# Mutations in an antibody Fv against a bacterial zinc-finger protein

The surface covered by this antibody Fv consisted mostly of loops, with a cluster of acidic residues flanked by aromatic side chains. It belonged to a bacterial transcription factor zinc-finger domain-containing protein. All structures and changes in binding came from computation, not experiment.

Target sequence: MNKRMKMCPACQQGYLYHSKPKYLHDEIILCDECDAVWLKGMNIFYGEYEKDFYSYVPFMESQGITSECIWEGDLFDHPYYEDENSNDMD

Starting Fv: VH: EVQLVQSGAEVKKPGASVKVSCKASGYTFTSSWMHWVRQAPGQGLEWIGGINPRSGSTIYRRKFQGRVTMTADTSTSTVYMELSSLRSEDTAVYYCARKQFRQLDYWGQGTLVTVSS VL: DVQVTQSPSSLSASVGDRVTITCRSSQSLLFEDGIIRLSWYLHKPGKAPQLLIYEASNRASGVPDRFSGSGSGTDFTLTISSLQPEDFATYYCMQSVRRPITFGQGTKVEIK

Modelled complex:
Amino acid sequence: MNKRMKMCPACQQGYLYHSKPKYLHDEIILCDECDAVWLKGMNIFYGEYEKDFYSYVPFMESQGITSECIWEGDLFDHPYYEDENSNDMD
Amino acid sequence: EVQLVQSGAEVKKPGASVKVSCKASGYTFTSSWMHWVRQAPGQGLEWIGGINPRSGSTIYRRKFQGRVTMTADTSTSTVYMELSSLRSEDTAVYYCARKQFRQLDYWGQGTLVTVSS
Amino acid sequence: DVQVTQSPSSLSASVGDRVTITCRSSQSLLFEDGIIRLSWYLHKPGKAPQLLIYEASNRASGVPDRFSGSGSGTDFTLTISSLQPEDFATYYCMQSVRRPITFGQGTKVEIK
């Protein structure tokens, strides 16, 4: 059964990836077209900025990661698939 | 219909700054990054950087880091690119372009910036 | 940086000719998601550049079917099957797999 990659709900253009920025403790979910970010456990939908999702650069700066280091790491480590946040019936 | 309309040509002296505008219409302005590309006389296309109008986040090519600033005004659906400390090699036509589905699908008409002593 | 190199840098052809332009990338343009991040643009002096081909082989909306793209990995081709008077222009390939985004040097197509 082929898995479908999750389209970014914020821009509806990119796909979502599990992202491993070099100096960030936790993995995040990052869009490959826009800078939308979701944290583990968040409901992935286009909601209110800075409540229901974040932007990559401001988020990384809030975590103390400087601009010269922000882009290091496996930013698009592997795809986030449509059914990762749901039961099998979804 | 998607349209990107840029400000008019500029003539500047070395050391000055220039600010080029790009007004977008025909799509949801905050849904797409806007990129800037230039072409110097006799040269190919060179990517400068881009801005996400939703968040104000920017990405700049390293050679322009520190000299370029991009901003967006969502109330007018307009992005701006300001290039400072101008040199003669900055003489070029500057284009804005919408990035959609990993490519630059609509482009502005271009703005000639001439830097001469 | 990912380098993309076009050939030829210029060519002259007659209306009706088949024209082929190549683009070679220093790295694979196939990203981990299986999407090829290579596009082709047409540019005439005094006009905005125009997207012709995306993802190596898909025509953009409104682009005539005489334009086609092919290739995978590192080697790509733009073909104009029957050159028309309005096709003389400079053509660019562009990669968007890695920052910075880079363009080929351009191929100027002149009509005899």

HC and LC denote the binder's heavy and light chains, numbered sequentially rather than by an antibody scheme. Each round mutated the best design so far, called the template, and was compared with it.

Round 1. HC R102L gave a poorer predicted binder. HC Arg102 had formed a salt bridge with target Asp32, and the variant could not be placed reliably. Leucine cannot pair with a carboxylate, which probably explained the loss.

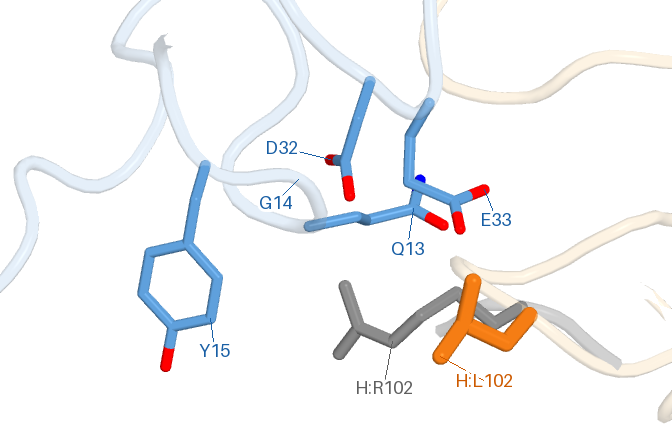
HC R102L, overlaid on the template's pose, with the old side chain gray, the new one orange, and target residues including Asp32 and Glu33 blue. Dashes in these pictures mark polar contacts in a single prediction; the text counts only contacts that most of the models share.

Round 2. HC R54G + HC Q100G was predicted to bind worse. HC Arg54 had rested against target Phe53, while HC Gln100 only grazed target Gln13. No dependable binding mode emerged. The glycines may have loosened their loops, but their effects could not be separated.

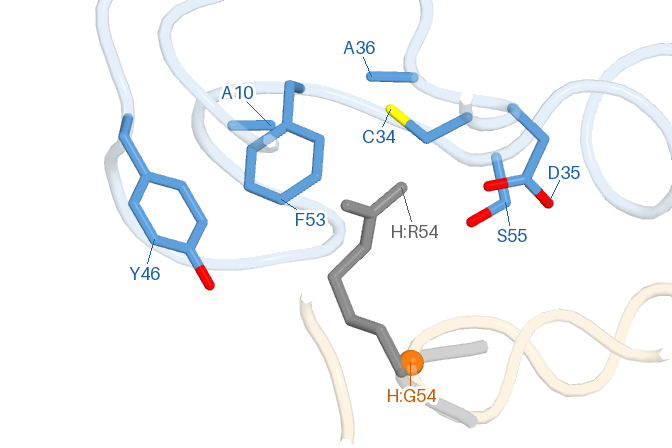
HC R54G, overlaid on the template's pose near target Cys34, Asp35 and Phe53.

Round 3. HC K99H brought a predicted loss. HC Lys99, in CDR-H3, had made a salt bridge with target Glu33. The variant's placement was uncertain, but histidine, shorter and mostly uncharged, was likely a poor substitute beside this acid.

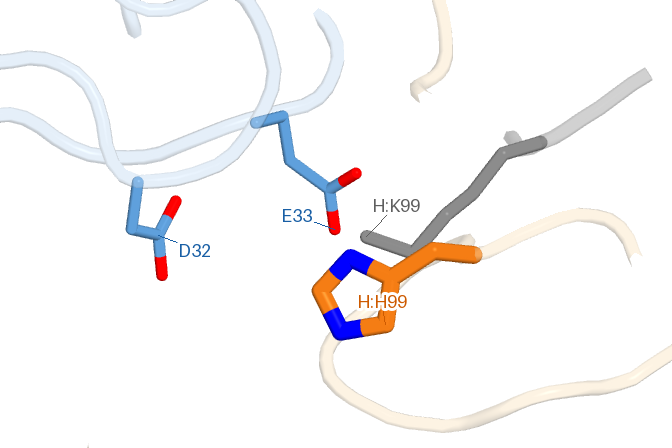
HC K99H beside target Asp32 and Glu33.

Round 4. HC R54L + LC R99K was a poorer predicted binder. The arginines had lain against target Phe53 and Trp71, respectively. Neither replacement has arginine's flat guanidinium group, which suits aromatic rings, but without a trustworthy pose the cause remained open.

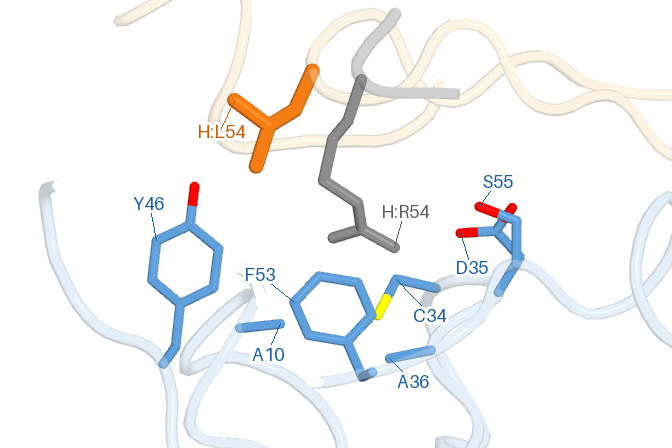
HC R54L near target Cys34, Phe53 and Ser55.

Round 5. LC F31W + LC R99N was predicted to bind worse. LC Phe31 had packed against target Tyr17 and Phe76, and LC Arg99 against target Trp71. The new contacts could not be established, so the bulkier ring, the missing arginine or both could have been responsible.

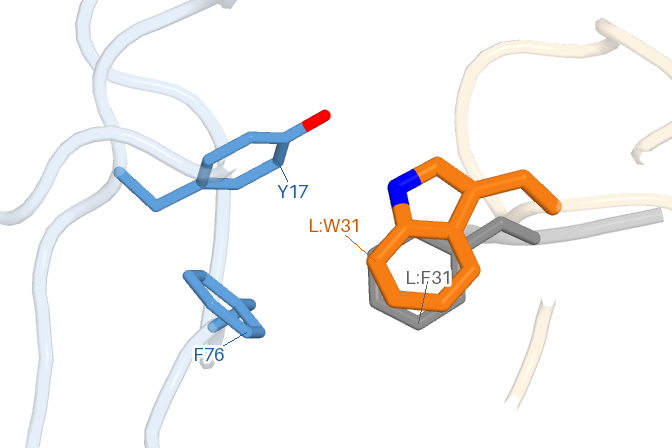
LC F31W, overlaid on the template's pose beside target Tyr17 and Phe76.

Round 6. LC I101P produced a predicted gain and entered the template. Neither residue at this CDR-L3 position touched the target consistently. Elsewhere, HC Arg54 gained a hydrogen bond to the backbone of target Cys34, while HC Trp33 lost its packing on that residue and HC Lys99 lost its salt bridge. These contacts did not explain the gain, although proline may have favorably restricted the loop.

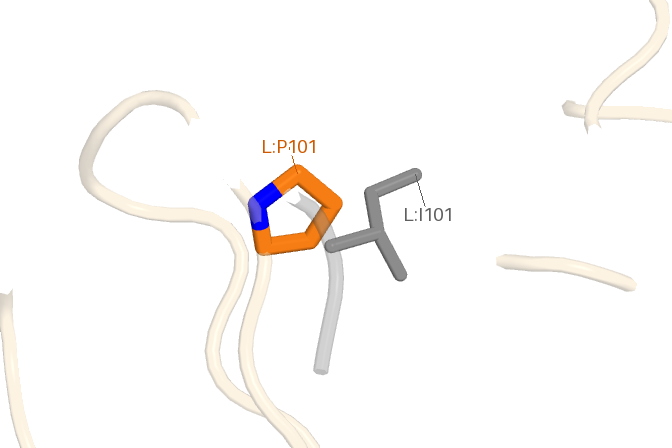
LC I101P, with no target residue close enough to be drawn.

Round 7. HC R54L left predicted binding about the same and was not kept. The arginine's hydrogen bonds to target Ser55 and the Cys34 backbone gave way to leucine packing against target Phe53, apparently an even exchange.

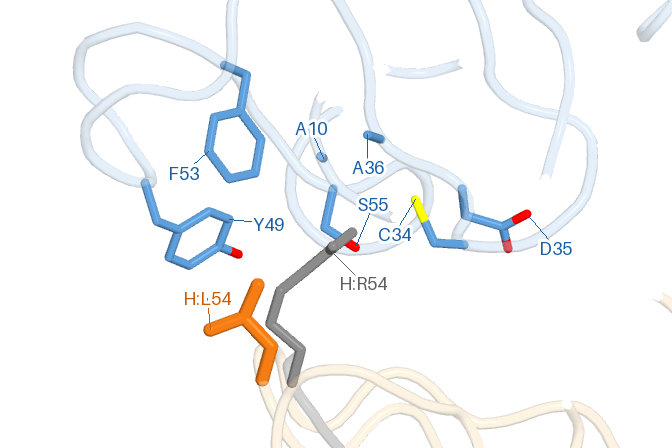
HC R54L among target Cys34, Tyr49, Phe53 and Ser55.

Round 8. HC K99R made a better predicted binder, which became the template. The lysine had by now only brushed target Asp32 and Glu33. Arginine hydrogen-bonded to the Asp32 backbone, packed against Glu33 and restored the salt bridge to it. Its longer reach and broader charged group probably suited this acidic loop.

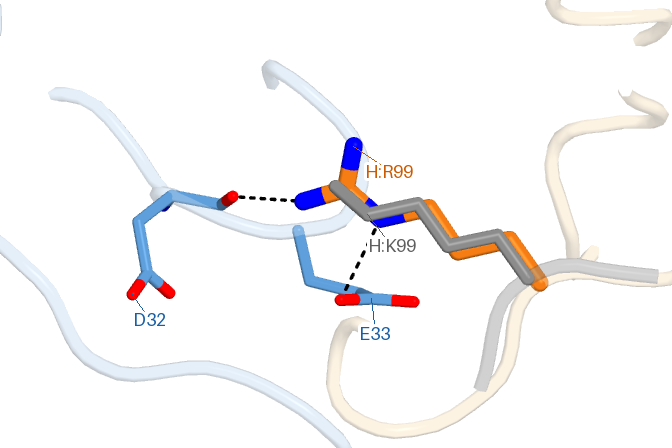
HC K99R beside target Asp32 and Glu33.

Round 9. HC N52Y + LC R99T was predicted to bind better, and both mutations were carried forward. HC Asn52 had hydrogen-bonded to the backbone of target Cys34, whereas tyrosine lay against Cys34 and Asp35. LC Arg99 had formed a salt bridge with target Asp35, whereas threonine made no lasting contact. HC Ser55 and Ser57 gained hydrogen bonds to that aspartate, HC Trp33 met target Trp71, and HC Arg54 lost its bonds to target Cys34 and Ser55. This round alone could not apportion the credit.

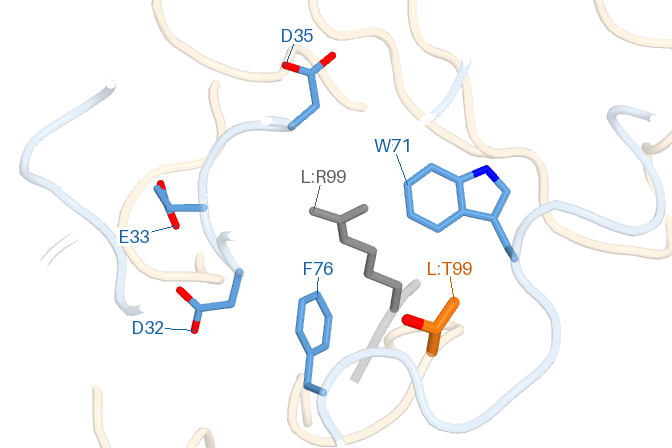
LC R99T near target Asp35, Trp71 and Phe76.

Round 10. HC Y52N + LC F31D caused a large predicted loss. HC Asn52 replaced ring packing with hydrogen bonds to target Asp35 and the Cys34 backbone. LC Asp31 lacked the phenylalanine's contact with target Tyr17 and found no steady partner. The pose shifted, and HC Arg54 gained contacts with target Cys34, Tyr49 and Ser55. These apparently did not offset the losses, which included HC Trp33 packing on target Trp71 and the HC Ser55 bond to target Asp35.

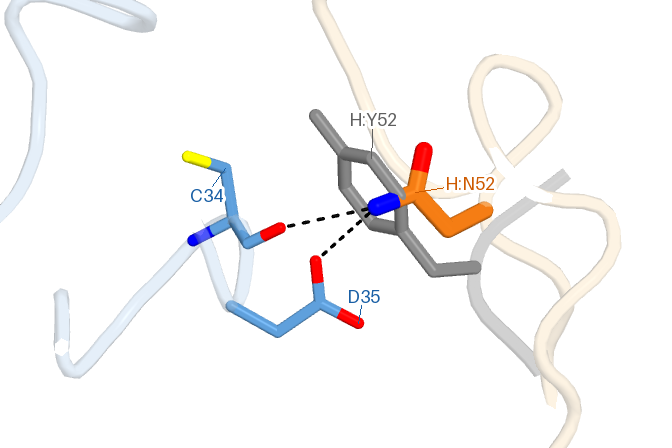
HC Y52N beside target Cys34 and Asp35.

Round 11. HC Y52N alone was a poorer predicted binder. Asparagine again bonded to target Cys34 and Asp35, and HC Arg54 recovered its earlier hydrogen bonds. However, HC Trp33 left target Trp71, and HC Ser55 and Ser57 lost their bonds to target Asp35. The reversion isolated a benefit from tyrosine, perhaps because its packing supported these neighboring contacts.

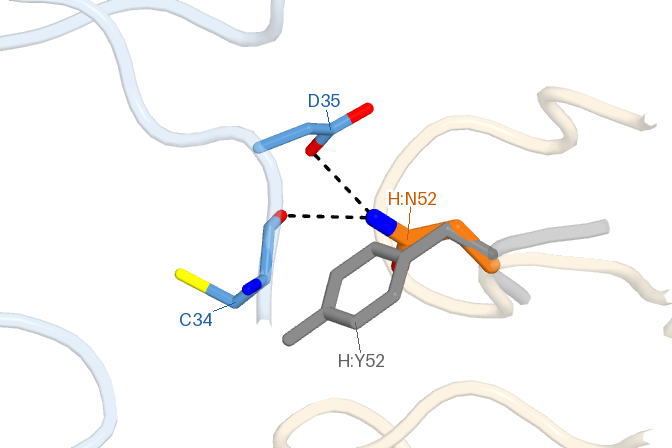
HC Y52N with target Cys34 and Asp35.

Round 12. LC F31D alone made little difference to predicted binding, and the template stood. Packing on target Tyr17 was lost, and the new carboxylate sat near the like charge of target Asp32. LC Asp33 left target Tyr17 and replaced LC Ile35 against target Tyr15. The contacts did not explain this tolerance, and the severity of round 10 seemed to require both mutations.

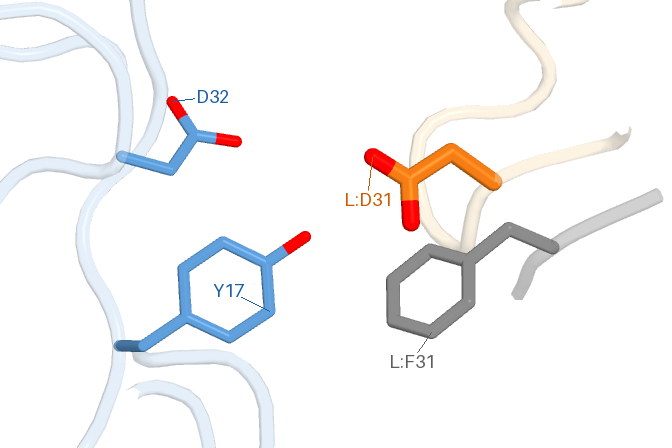
LC F31D near target Tyr17 and Asp32, with the old binder overlaid on the new pose.

Round 13. HC W33N was predicted to bind far worse. Asparagine kept the hydrogen bond to the backbone of target Glu33 but lost the packing on Trp71. HC Ser57 lost its packing on target Asp35 and its bond to the Val57 backbone, and the HC Thr58 backbone no longer bonded to target Trp71. The large indole ring thus appeared to matter beyond its hydrogen bond.

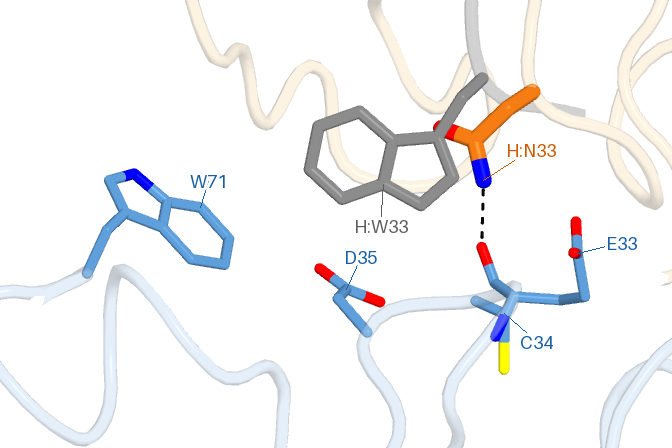
HC W33N among target Glu33, Cys34, Asp35 and Trp71.

Round 14. HC R54Y + HC S57T yielded a far poorer predicted binder. HC Arg54 had made a salt bridge with target Asp35 and a hydrogen bond to Tyr46, while HC Ser57 had bonded to and packed against target Asp35 and Val57. The variant had no reliable pose. Lost charge or crowding by threonine's methyl group was plausible, but neither was isolated.

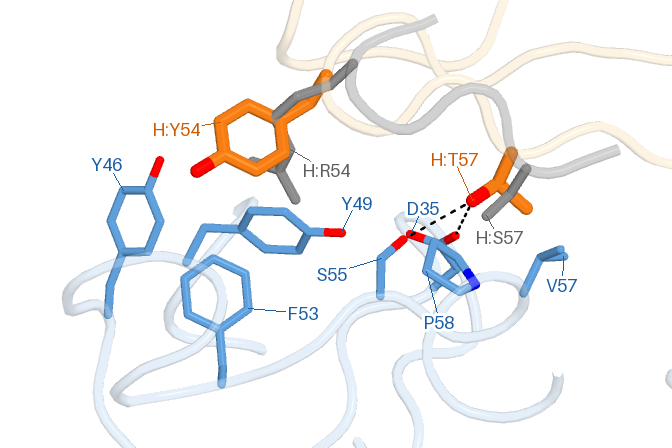
HC R54Y + HC S57T near target Asp35, Tyr46 and Val57.

Round 15. HC I59T led to a predicted loss. Both side chains touched target Trp71, but threonine offers less nonpolar surface. The framework also lost a salt bridge from HC Arg62 to target Glu72 and the packing of HC Gln65 on target Glu68, suggesting that isoleucine helped seat this edge of the interface.

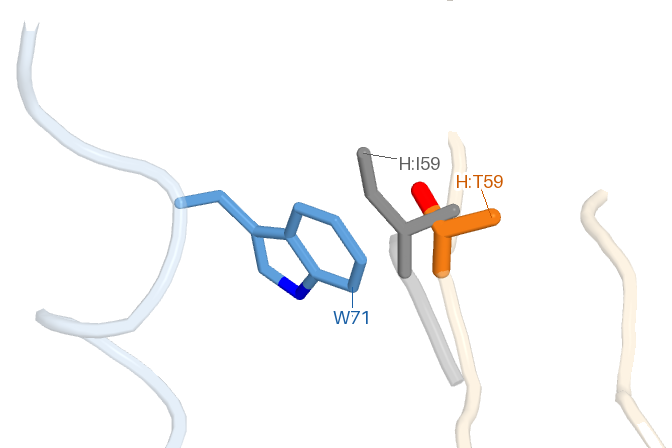
HC I59T beside target Trp71.

Round 16. LC F31Y was predicted to bind about as well as the template and was not retained. Packing on target Tyr17 was traded for a hydrogen bond to the backbone of target Phe76, apparently without net benefit.

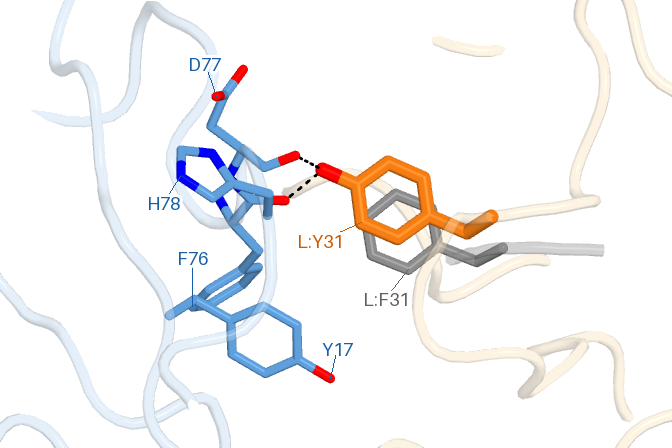
LC F31Y near target Tyr17, Phe76, Asp77 and His78.

Round 17. LC F31N gave a predicted gain and was kept. Like tyrosine, asparagine exchanged packing on target Tyr17 for a bond to the Phe76 backbone. In addition, LC Glu32 gained a hydrogen bond to target His78, and LC Arg98 a salt bridge with target Asp77. The smaller, neutral side chain may have let these neighbors approach.

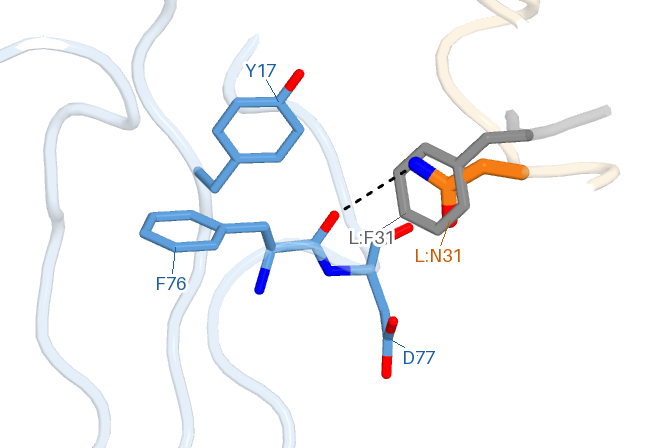
LC F31N near target Tyr17, Phe76 and Asp77.

The best design carried HC N52Y + HC K99R + LC F31N + LC R99T + LC I101P. It was predicted to bind far better than the starting Fv, with moderate confidence in the modelled interface.

Final Fv: VH: EVQLVQSGAEVKKPGASVKVSCKASGYTFTSSWMHWVRQAPGQGLEWIGGIYPRSGSTIYRRKFQGRVTMTADTSTSTVYMELSSLRSEDTAVYYCARRQFRQLDYWGQGTLVTVSS VL: DVQVTQSPSSLSASVGDRVTITCRSSQSLLNEDGIIRLSWYLHKPGKAPQLLIYEASNRASGVPDRFSGSGSGTDFTLTISSLQPEDFATYYCMQSVRTPPTFGQGTKVEIK

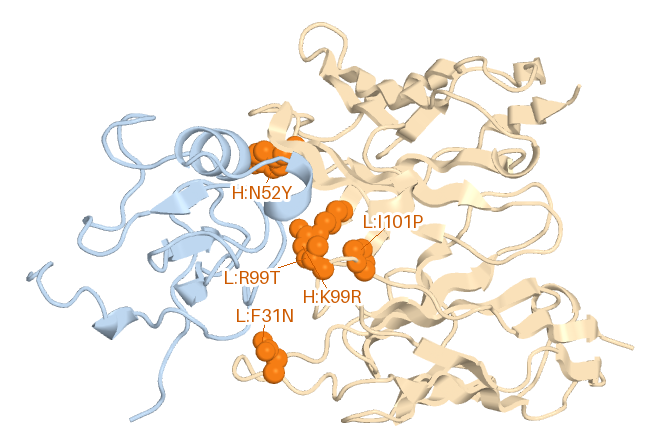
The final complex, with the target pale blue, the binder pale orange and side chains that differ from the start as orange spheres.

Overall, the predictions favored positive charge facing target Asp32 and Glu33, supplied by HC Arg99 and Arg102 alongside the untested LC Arg37. They favored bulky nonpolar side chains, HC Trp33 and Ile59, against target Trp71. At target Cys34 and Asp35, they preferred the ring of HC Tyr52, accompanied by hydrogen bonds from the small HC Ser55 and Ser57. Near the target Phe76 backbone, the compact, neutral LC Asn31 fared best, while LC Pro101 seemed to help indirectly. The changes to avoid, by these predictions, were removing positive charge from CDR-H3 and replacing HC Trp33, Tyr52 or Ile59 with smaller polar residues, even ones that kept or added hydrogen bonds.